Mutations in a nanobody designed against an SCP2 domain-containing protein

The site on this SCP2 domain-containing protein, from the Bacteroidota/Chlorobiota group, posed a mixed chemical problem. A binder had to cover hydrophobic side chains on neighbouring helices, meet the polar backbone of an adjacent strand and loop, and accommodate several glutamates nearby. All structures and effects on binding described here came from computation, and none was measured.

Target sequence: MNLNEIKESITKISEKSNKKFNSKLKFIFDDGVIFIDDTKDKIDINNNDCKAECSIKISNDNFHKLIKKELNVSLALINGDIIIEGDMSIAIKIAELFE

Starting nanobody (VHH, 120 residues): QVQLVETGGGLVQAGGSLRLSCAASGNISSIFLMGWFRQAPGKQRELVAAITITGRTNYADSVKGRFTISRDNTKGSVYLQMNSLKPEDTAVYYCAALTLAGGRRTEAYWGRGTQVTVSS

This is the structural model for those sequences.
């Protein structure tokens, strides 16, 4: 799964969700970054490597498994396949979004 | 930063029950998630059950309906109630904790393990 396909998937997930986390979130993939700014009326999703309150490092393959619900999030976190840095409250909200 | 100690393992007949306990010490306020993993001889370590700080649980399919994970957030303790035990549940059971403290990455900590043996 390439970065453009991942960006499309994240955009679709955000459009289905009514939940607003009012923060800046960054996904760090093998081949780039997806930055999500939900601090304004419209969510902004782009590839700029900006500062975020929460960063999630995950491989492209593991992200593909995650959206297909083939990846256990708890196991991935314990194994280091997903690495989270930053605000715990934001991390909890994001984990709930992918359930 | 976190130390984990498992207790409650032992020998039990098939169909029996055991309760595992894991006591956490150190920086327990940073614990985000705790769980139980197991490793049988000649196999890879696998998830049994995990529980988040908000109380959400996840179970392996092989233990659903038989095992229950719970935790005491104030003590940083996690428990695994194992009912209807089968010989295939025989393994070393490991407690694990994931920490997240301000501005740091998630870090995993492991206990030494406790042996569970289910005889037929």
């Amino acid at each position: 799964m390439n970065l453009n396909e991942i960006k499309e998937s994240i955009t679709k997930i955000s459009e289905k969700s009514n939940k607003k986390f009012n923060s800046k979130l960054k996904f760090i993939f093998d081949d780039g970054v997806i930055f999500i700014d939900d601090t304004k009326d419209k969510i902004d999703i782009n590839n700029n490597d900006c500062k975020a309150e929460c960063s999630i490092k995950i491989s492209n393959d593991n992200f593909h498994k995650l959206i297909k619900k083939e990846l256990n999030v708890s196991l991935a976190l314990i194994n280091g396949d997903i690495i989270i840095e930053g605000d715990m409250s934001i991390a909890i909200k994001i984990a709930e979004l992918f359930e | 930063q976190v130390q984990l100690v498992e207790t409650g393992g032992g020998l039990v007949q098939a169909g029996g029950s055991l309760r595992l306990s894991c006591a956490a010490s150190g920086n327990i306020s940073s614990i985000f998630l705790m769980g139980w993993f197991r490793q049988a001889p000649g196999k890879q370590r696998e998830l049994v059950a995990a529980i988040t700080i908000t109380g959400r649980t996840n179970y392996a399919d092989s233990v659903k309906g038989r095992f229950t994970i719970s935790r005491d957030n104030t003590k940083g303790s996690v428990y695994l109630q194992m009912n209807s035990l089968k010989p295939e549940d025989t393994a070393v059971y490991y407690c694990a904790a994931l920490t997240l403290a301000g501005g740091r990455r998630t870090e995993a900590y492991w206990g030494r393990g406790t042996q569970v043996t289910v005889s037929s």

Residues were numbered sequentially along each chain, without an antibody numbering scheme. In the starting model, target I78 lay against binder L33, F37, A96, L98, A108 and W110. Binder T106 hydrogen-bonded to the backbone of target I84, and binder R56 formed a salt bridge with target E99. Each step mutated the baseline, meaning the best design up to that point, and was compared with it.

Step 1. For T52S+L100A+G102P, predicted binding was essentially unchanged, and the baseline stood. Binder positions 52 (CDR2) and 102 (CDR3) had no steady contact before or after. Shortening L100 in CDR3 preserved packing on target M88 but gave up target I84. Elsewhere, binder L47 reached target N72 and S74 and binder T106 reached target M88, while binder L33 left target I78. These gains and losses may have cancelled.

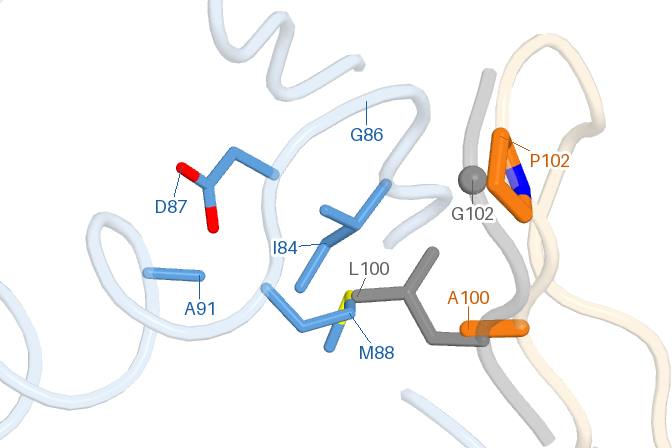
L100A and G102P near target I84, G86 and M88, with old side chains in gray, new ones in orange and target residues in blue. In every panel, a dashed line is a polar contact in that particular model; the text counts only contacts that most of the models share.

Step 2. All told, the A96R variant was predicted to bind far more weakly and was dropped. Binder A96, at the base of CDR3, had packed on target I78. Arginine still did so and added a hydrogen bond to that residue's backbone, but the pose shifted. Despite a new salt bridge from binder R105 to target E85, packing was lost on target L75, I84 and I92. A long, charged side chain probably did not fit where a methyl group had sufficed.

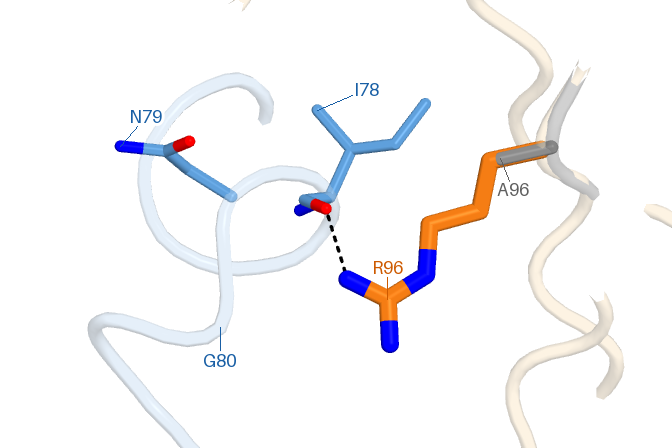
A96R beside target I78, N79 and G80, with the old binder laid onto the new pose.

Step 3. Relative to the baseline, T106Y made the nanobody a much poorer predicted binder. In CDR3, T106 had packed on target I84 and bonded to its backbone through both main chain and side chain. The tyrosine variant could not be placed reliably on the target and was set aside. Threonine holds its hydroxyl close to the main chain, a geometry that the bulky phenol presumably could not reproduce.

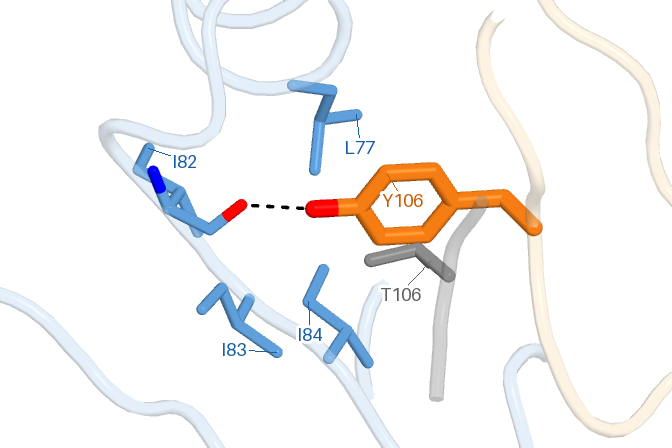
T106Y with target L77, I82, I83 and I84.

Step 4. R105P+A108D amounted to a large downgrade in modelled binding and was discarded. In CDR3, R105 had packed on target I83 and E85, though near the like charge of target K57, and A108 had packed on target I78. The variant had no dependable pose. Proline may have distorted the backbone beside binder T106, or aspartate may have placed a charge against a hydrophobic surface.

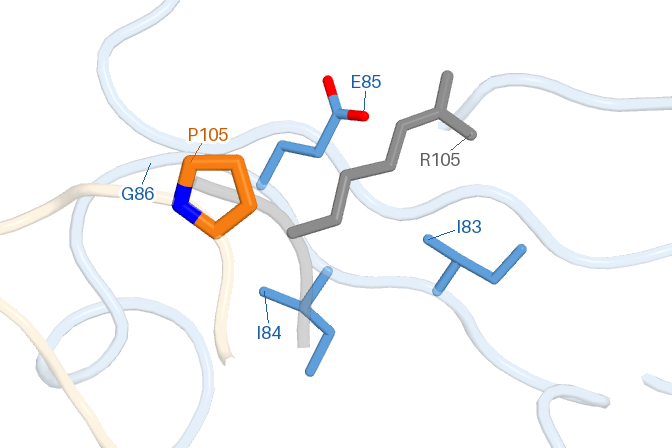
R105P alongside target I83, I84, E85 and G86.

Step 5. When R56Y+L100F was examined, the prediction was reduced binding, so neither mutation was kept. Tyrosine in CDR2 gave up the salt bridge from R56 to target E99 and found no steady partner. F100 retained the leucine's packing on target I84 and M88 and extended it to G86 and D87. The broader contact may have failed to repay the lost charge pair, or the ring may itself have been unfavorable.

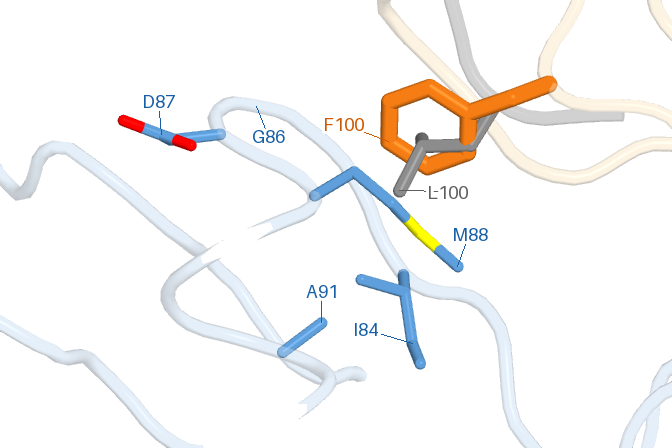
L100F with target I84, G86, D87 and M88.

Step 6. The predicted verdict on T52W+L100G+A101P was an improved binder, and it became the baseline. Binder T52 had made no steady contact, whereas W52 packed on target L77, I92 and A95. G100 surrendered the leucine's packing and only grazed target M88, as did P101, where alanine had lacked a steady partner. A large indole covering hydrophobic helical surface was a plausible source of the gain, although it was not tested apart from the CDR3 mutations.

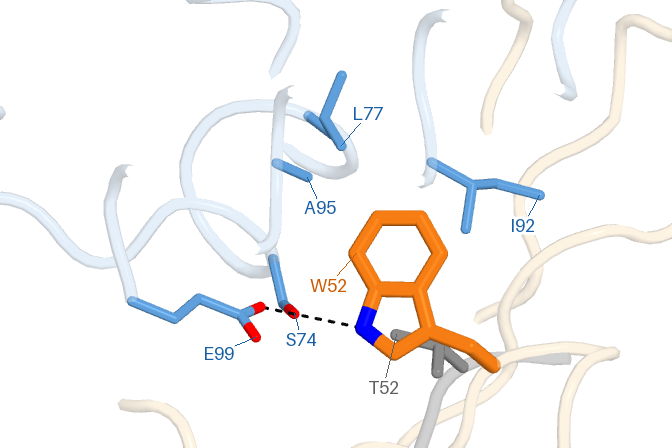
T52W among target S74, L77, I92, A95 and E99.

Step 7. For F32V, predicted binding improved, and the mutation was carried forward. In CDR1, F32 had packed on target M88 and I92, while valine retained only M88. Binder L98 also lost its packing on target I78. These losses did not explain the gain. One possibility was that the smaller side chain relieved crowding near target I92, which binder W52 now also contacted.

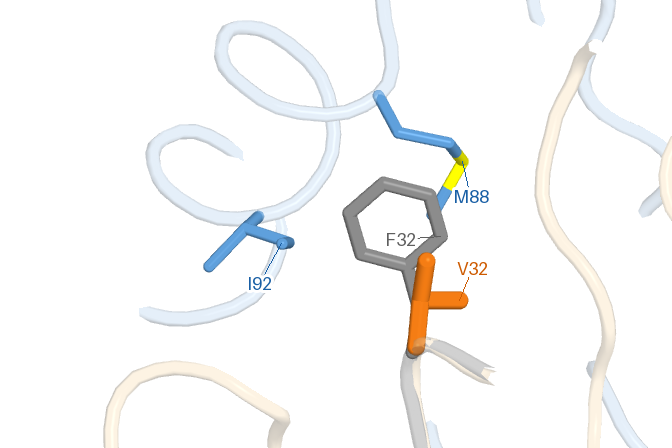
F32V next to target M88 and I92.

Step 8. Overall, the L33V+L98P variant was computed to bind far more weakly and was not retained. In CDR1, L33 had packed on target S74, and valine added L77 and I78. In CDR3, P98 exchanged the leucine's contact with target L77 for I78. The pose shifted, breaking the hydrogen bond from binder W52 to target E99 and loosening framework contacts with target N72 and S74. The added packing may simply have reflected a less favorable seating.

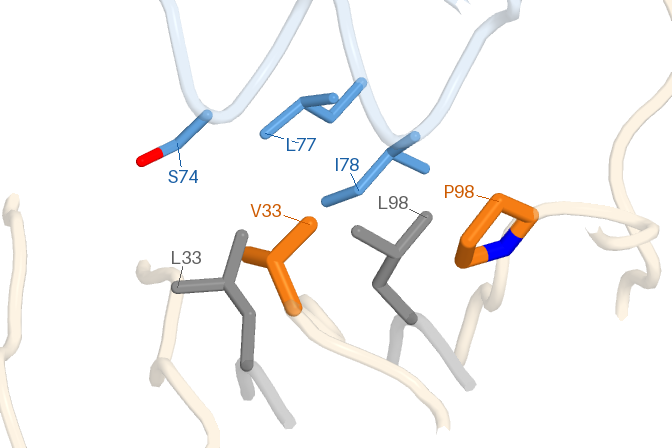
L33V and L98P with target S74, L77 and I78.

Step 9. Compared with the baseline, L33V+A97V gave a much poorer predicted binder and was dropped. Binder L33 had packed on target S74 and binder A97 had brushed target I78, but neither valine held a steady contact. Binder W52 and N58 gained hydrogen bonds to target S74, while W52 lost target A95 and the framework again loosened. L33V was shared with step 8, which cast suspicion on it without isolating its effect.

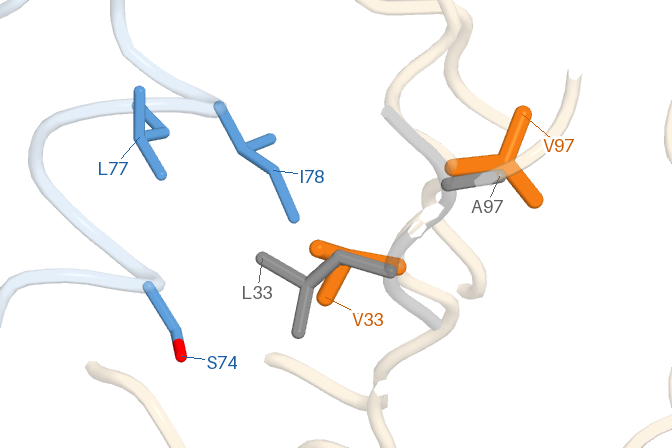
L33V and A97V with target S74, L77 and I78.

Step 10. T54S+N58Y, both in CDR2, represented a downgrade in predicted binding and was not adopted. Serine lost the light touch of T54 on target I92. Binder N58 had hydrogen-bonded to target N72 and packed on target E99, whereas tyrosine only packed on N72. Binder L33 and L98 regained target I78, but binder F37 left target S74. A compact amide may have suited this polar edge better than a ring.

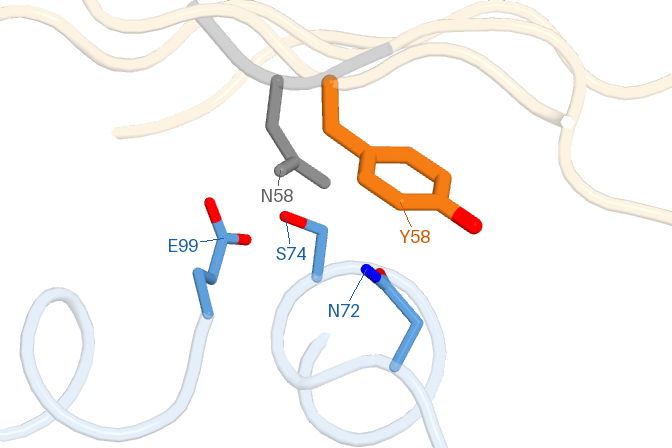
N58Y near target N72, S74 and E99.

Step 11. Modelling of T54G+R105I indicated sharply reduced binding, and the baseline stood. Glycine removed the marginal contact with target I92, and isoleucine kept the arginine's packing on target I83 but not on E85. Binder N58 also lost its hydrogen bond to target N72. Removing a positive charge beside a glutamate, or making CDR2 more flexible, could each have contributed.

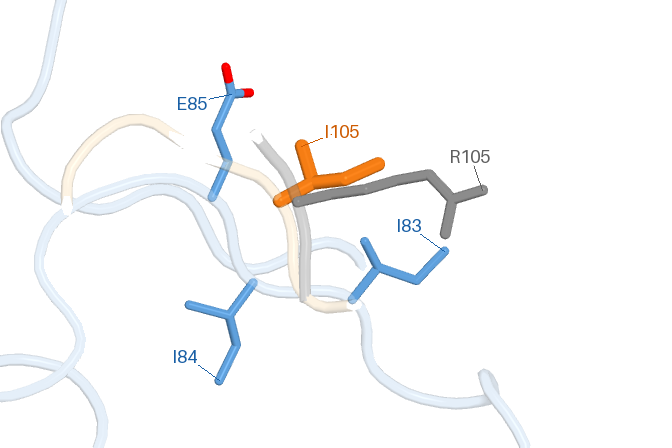
R105I beside target I83, I84 and E85.

Step 12. The computed verdict on R104E+R105K was a roughly equivalent binder, which did not replace the baseline. Binder position 104 only skimmed target I84, E85 and G86 with either charge, and K105 packed on target I83 and E85 as arginine had. This suggested that the side chain at 104 mattered little and that another long cation could serve at 105.

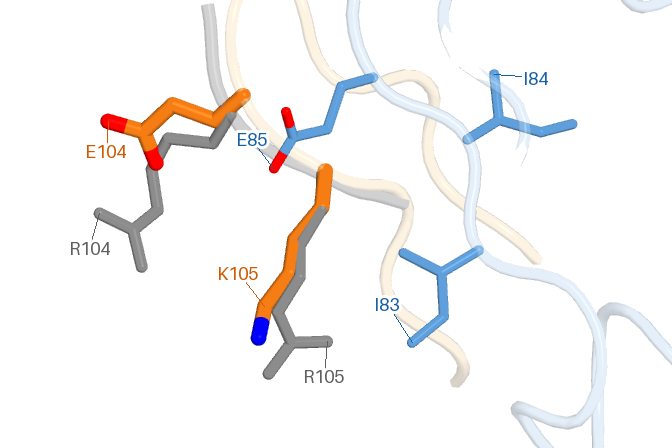
R104E and R105K along target I83, I84 and E85.

Step 13. For N58D+P101V+R105G, predicted binding weakened, and the variant was set aside. Binder D58 hydrogen-bonded to target S74 instead of N72 and no longer packed on target E99, whose charge may have repelled it. Binder P101 had by now settled on target G86 and M88, but valine only grazed M88. G105 gave up the arginine's packing on target I83 and E85. Because each mutation removed contacts, the cost could not be apportioned.

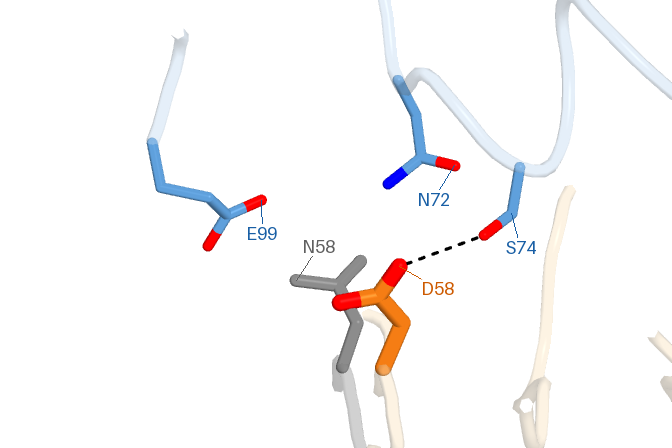
N58D near target N72, S74 and E99.

Step 14. On balance, the A96L+L98A variant was expected to bind far more weakly and was discarded. Binder A96 had packed on target I78 and binder L98 on target L77, and exchanging their side chains left no credible pose. Although overall composition was conserved, leucine may have crowded target I78 while alanine left L77 less well covered.

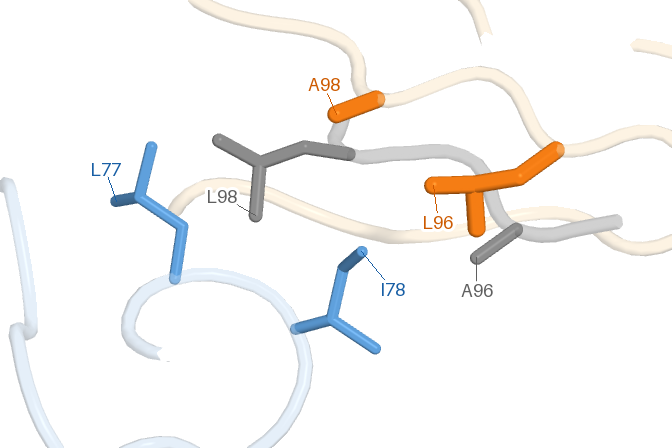
A96L and L98A with target L77 and I78.

Step 15. Against the baseline, L33F+A96L produced a much poorer predicted binder and was not kept. It enlarged the binder residues facing target S74 and I78, respectively, and no reliable complex emerged. Together with steps 2 and 14, this suggested little spare room at binder position 96, even for a hydrophobic residue, although phenylalanine at 33 may have shared responsibility.

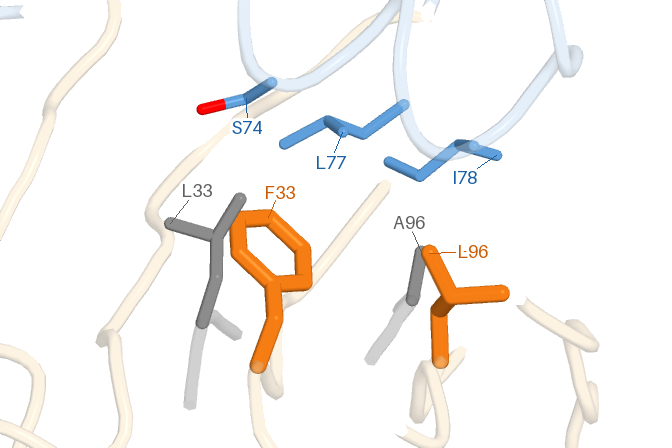
L33F and A96L with target S74, L77 and I78.

Step 16. V32I+G102P amounted to an upgrade in modelled binding and became the baseline. Binder I32 packed on target M88 as valine had, and P102 lightly touched target G86, where glycine had made no steady contact. Binder G103 and R104 gained main-chain hydrogen bonds to the backbone of target G86. Proline may have held CDR3 in a shape suited to this pairing. However, isoleucine was introduced alongside it, and G102P had brought no net gain among the mutations of step 1.

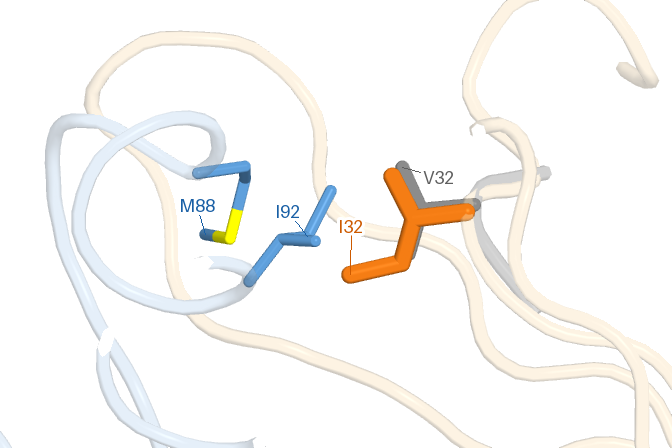
V32I next to target M88 and I92.

Step 17. When I32H+T54S+G103A was modelled, binding fell steeply, and the variant was dropped. Histidine still packed on target M88, though with a more polar surface, and serine again lost the slight contact with target I92. Binder positions 103 and 104 both lost their backbone bonds to target G86. The loop may have needed a conformation accessible to glycine, but the other mutations prevented a firm assignment.

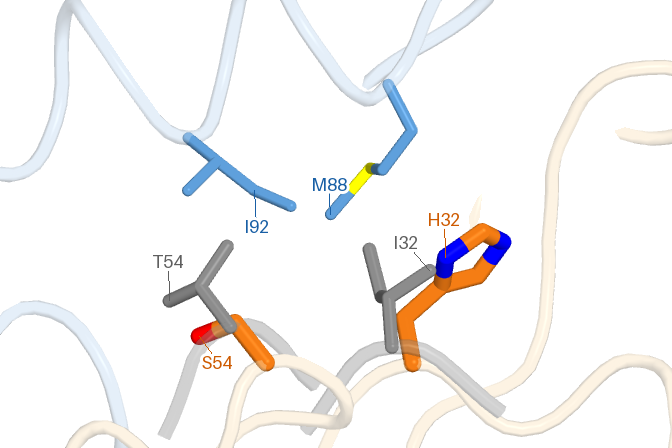
I32H and T54S with target M88 and I92.

Step 18. For G100P, the predicted verdict was an impaired binder, so glycine stayed. Proline packed on target M88, which G100 had only brushed, yet binder G103 lost its backbone hydrogen bond to target G86. A third consecutive proline probably constrained CDR3 in a way that cost more than the extra packing returned.

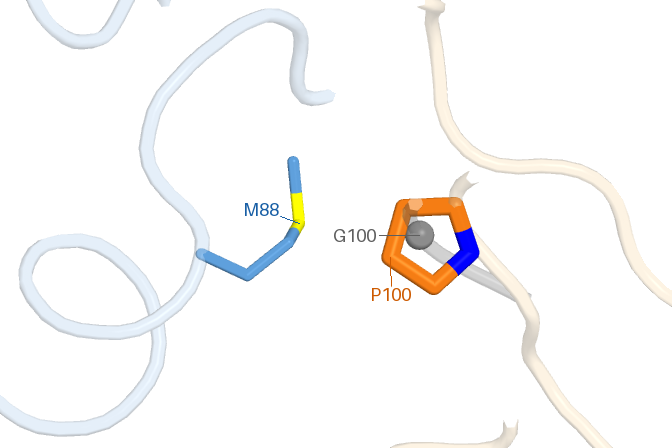
G100P beside target M88.

Step 19. For A50M+G103T+R105I, predicted binding weakened greatly, and the baseline stood. In CDR2, methionine turned the faint contact of A50 with target S74 into packing on S74 and I78. Binder I105 preserved the arginine's packing on target I83 and E85 without its charge. T103 merely grazed target E85, and the CDR3 backbone bonds to target G86 disappeared, as did the bond from binder R56 to the backbone of target I92. Replacing G103 had again coincided with loss of the loop pairing, though it was never tested alone.

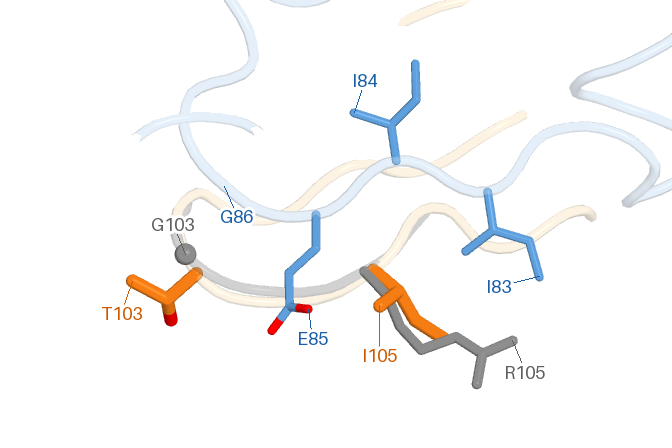
G103T and R105I along target I83, I84, E85 and G86.

The best design overall was that of step 16, which carried F32I+T52W+L100G+A101P+G102P relative to the start. It was predicted to bind far better than the starting nanobody, with a confidently modelled interface.

Final sequence: QVQLVETGGGLVQAGGSLRLSCAASGNISSIILMGWFRQAPGKQRELVAAIWITGRTNYADSVKGRFTISRDNTKGSVYLQMNSLKPEDTAVYYCAALTGPPGRRTEAYWGRGTQVTVSS

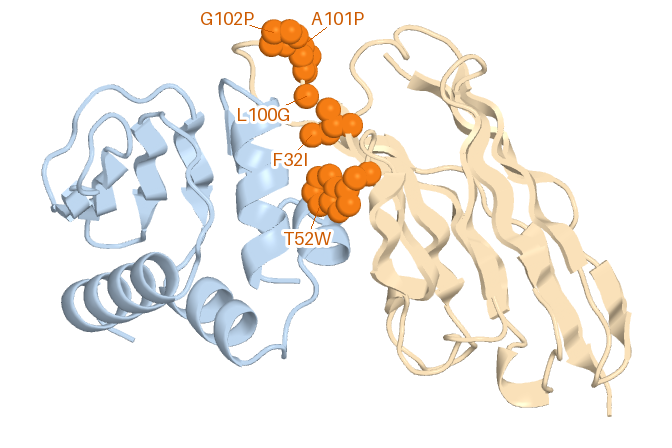
The whole final complex, with the target in pale blue, the binder in pale orange and side chains that differ from the start as orange spheres.

On the target's helices, the predictions favored hydrophobic side chains matched to the available space. Target I78 was covered by small alanines at binder positions 96 and 108 and by framework F37 and W110. Binder L33 and L98 met target S74 and L77, respectively. A large aromatic at binder position 52 spanned target L77, I92 and A95 and hydrogen-bonded to E99, while a branched aliphatic residue at 32 suited target M88.

At the polar margins, the predictions favored binder R56, paired with target E96 and E99, and binder N58, bonded to target N72. Along the strand they favored threonine at binder position 106 against target I84, with arginine or lysine at 105. In the best design, CDR3 combined glycines at 100 and 103 with prolines at 101 and 102, and paired its backbone with target G86.

The clearest things to avoid, each tested alone, were arginine at binder position 96, tyrosine at 106 and proline at 100. Variants that replaced L33, T54, N58, L98 or G103 also had weaker predicted binding, although always in combination with other mutations. Extra packing was generally not favored when it came with a shifted pose or lost backbone hydrogen bonds.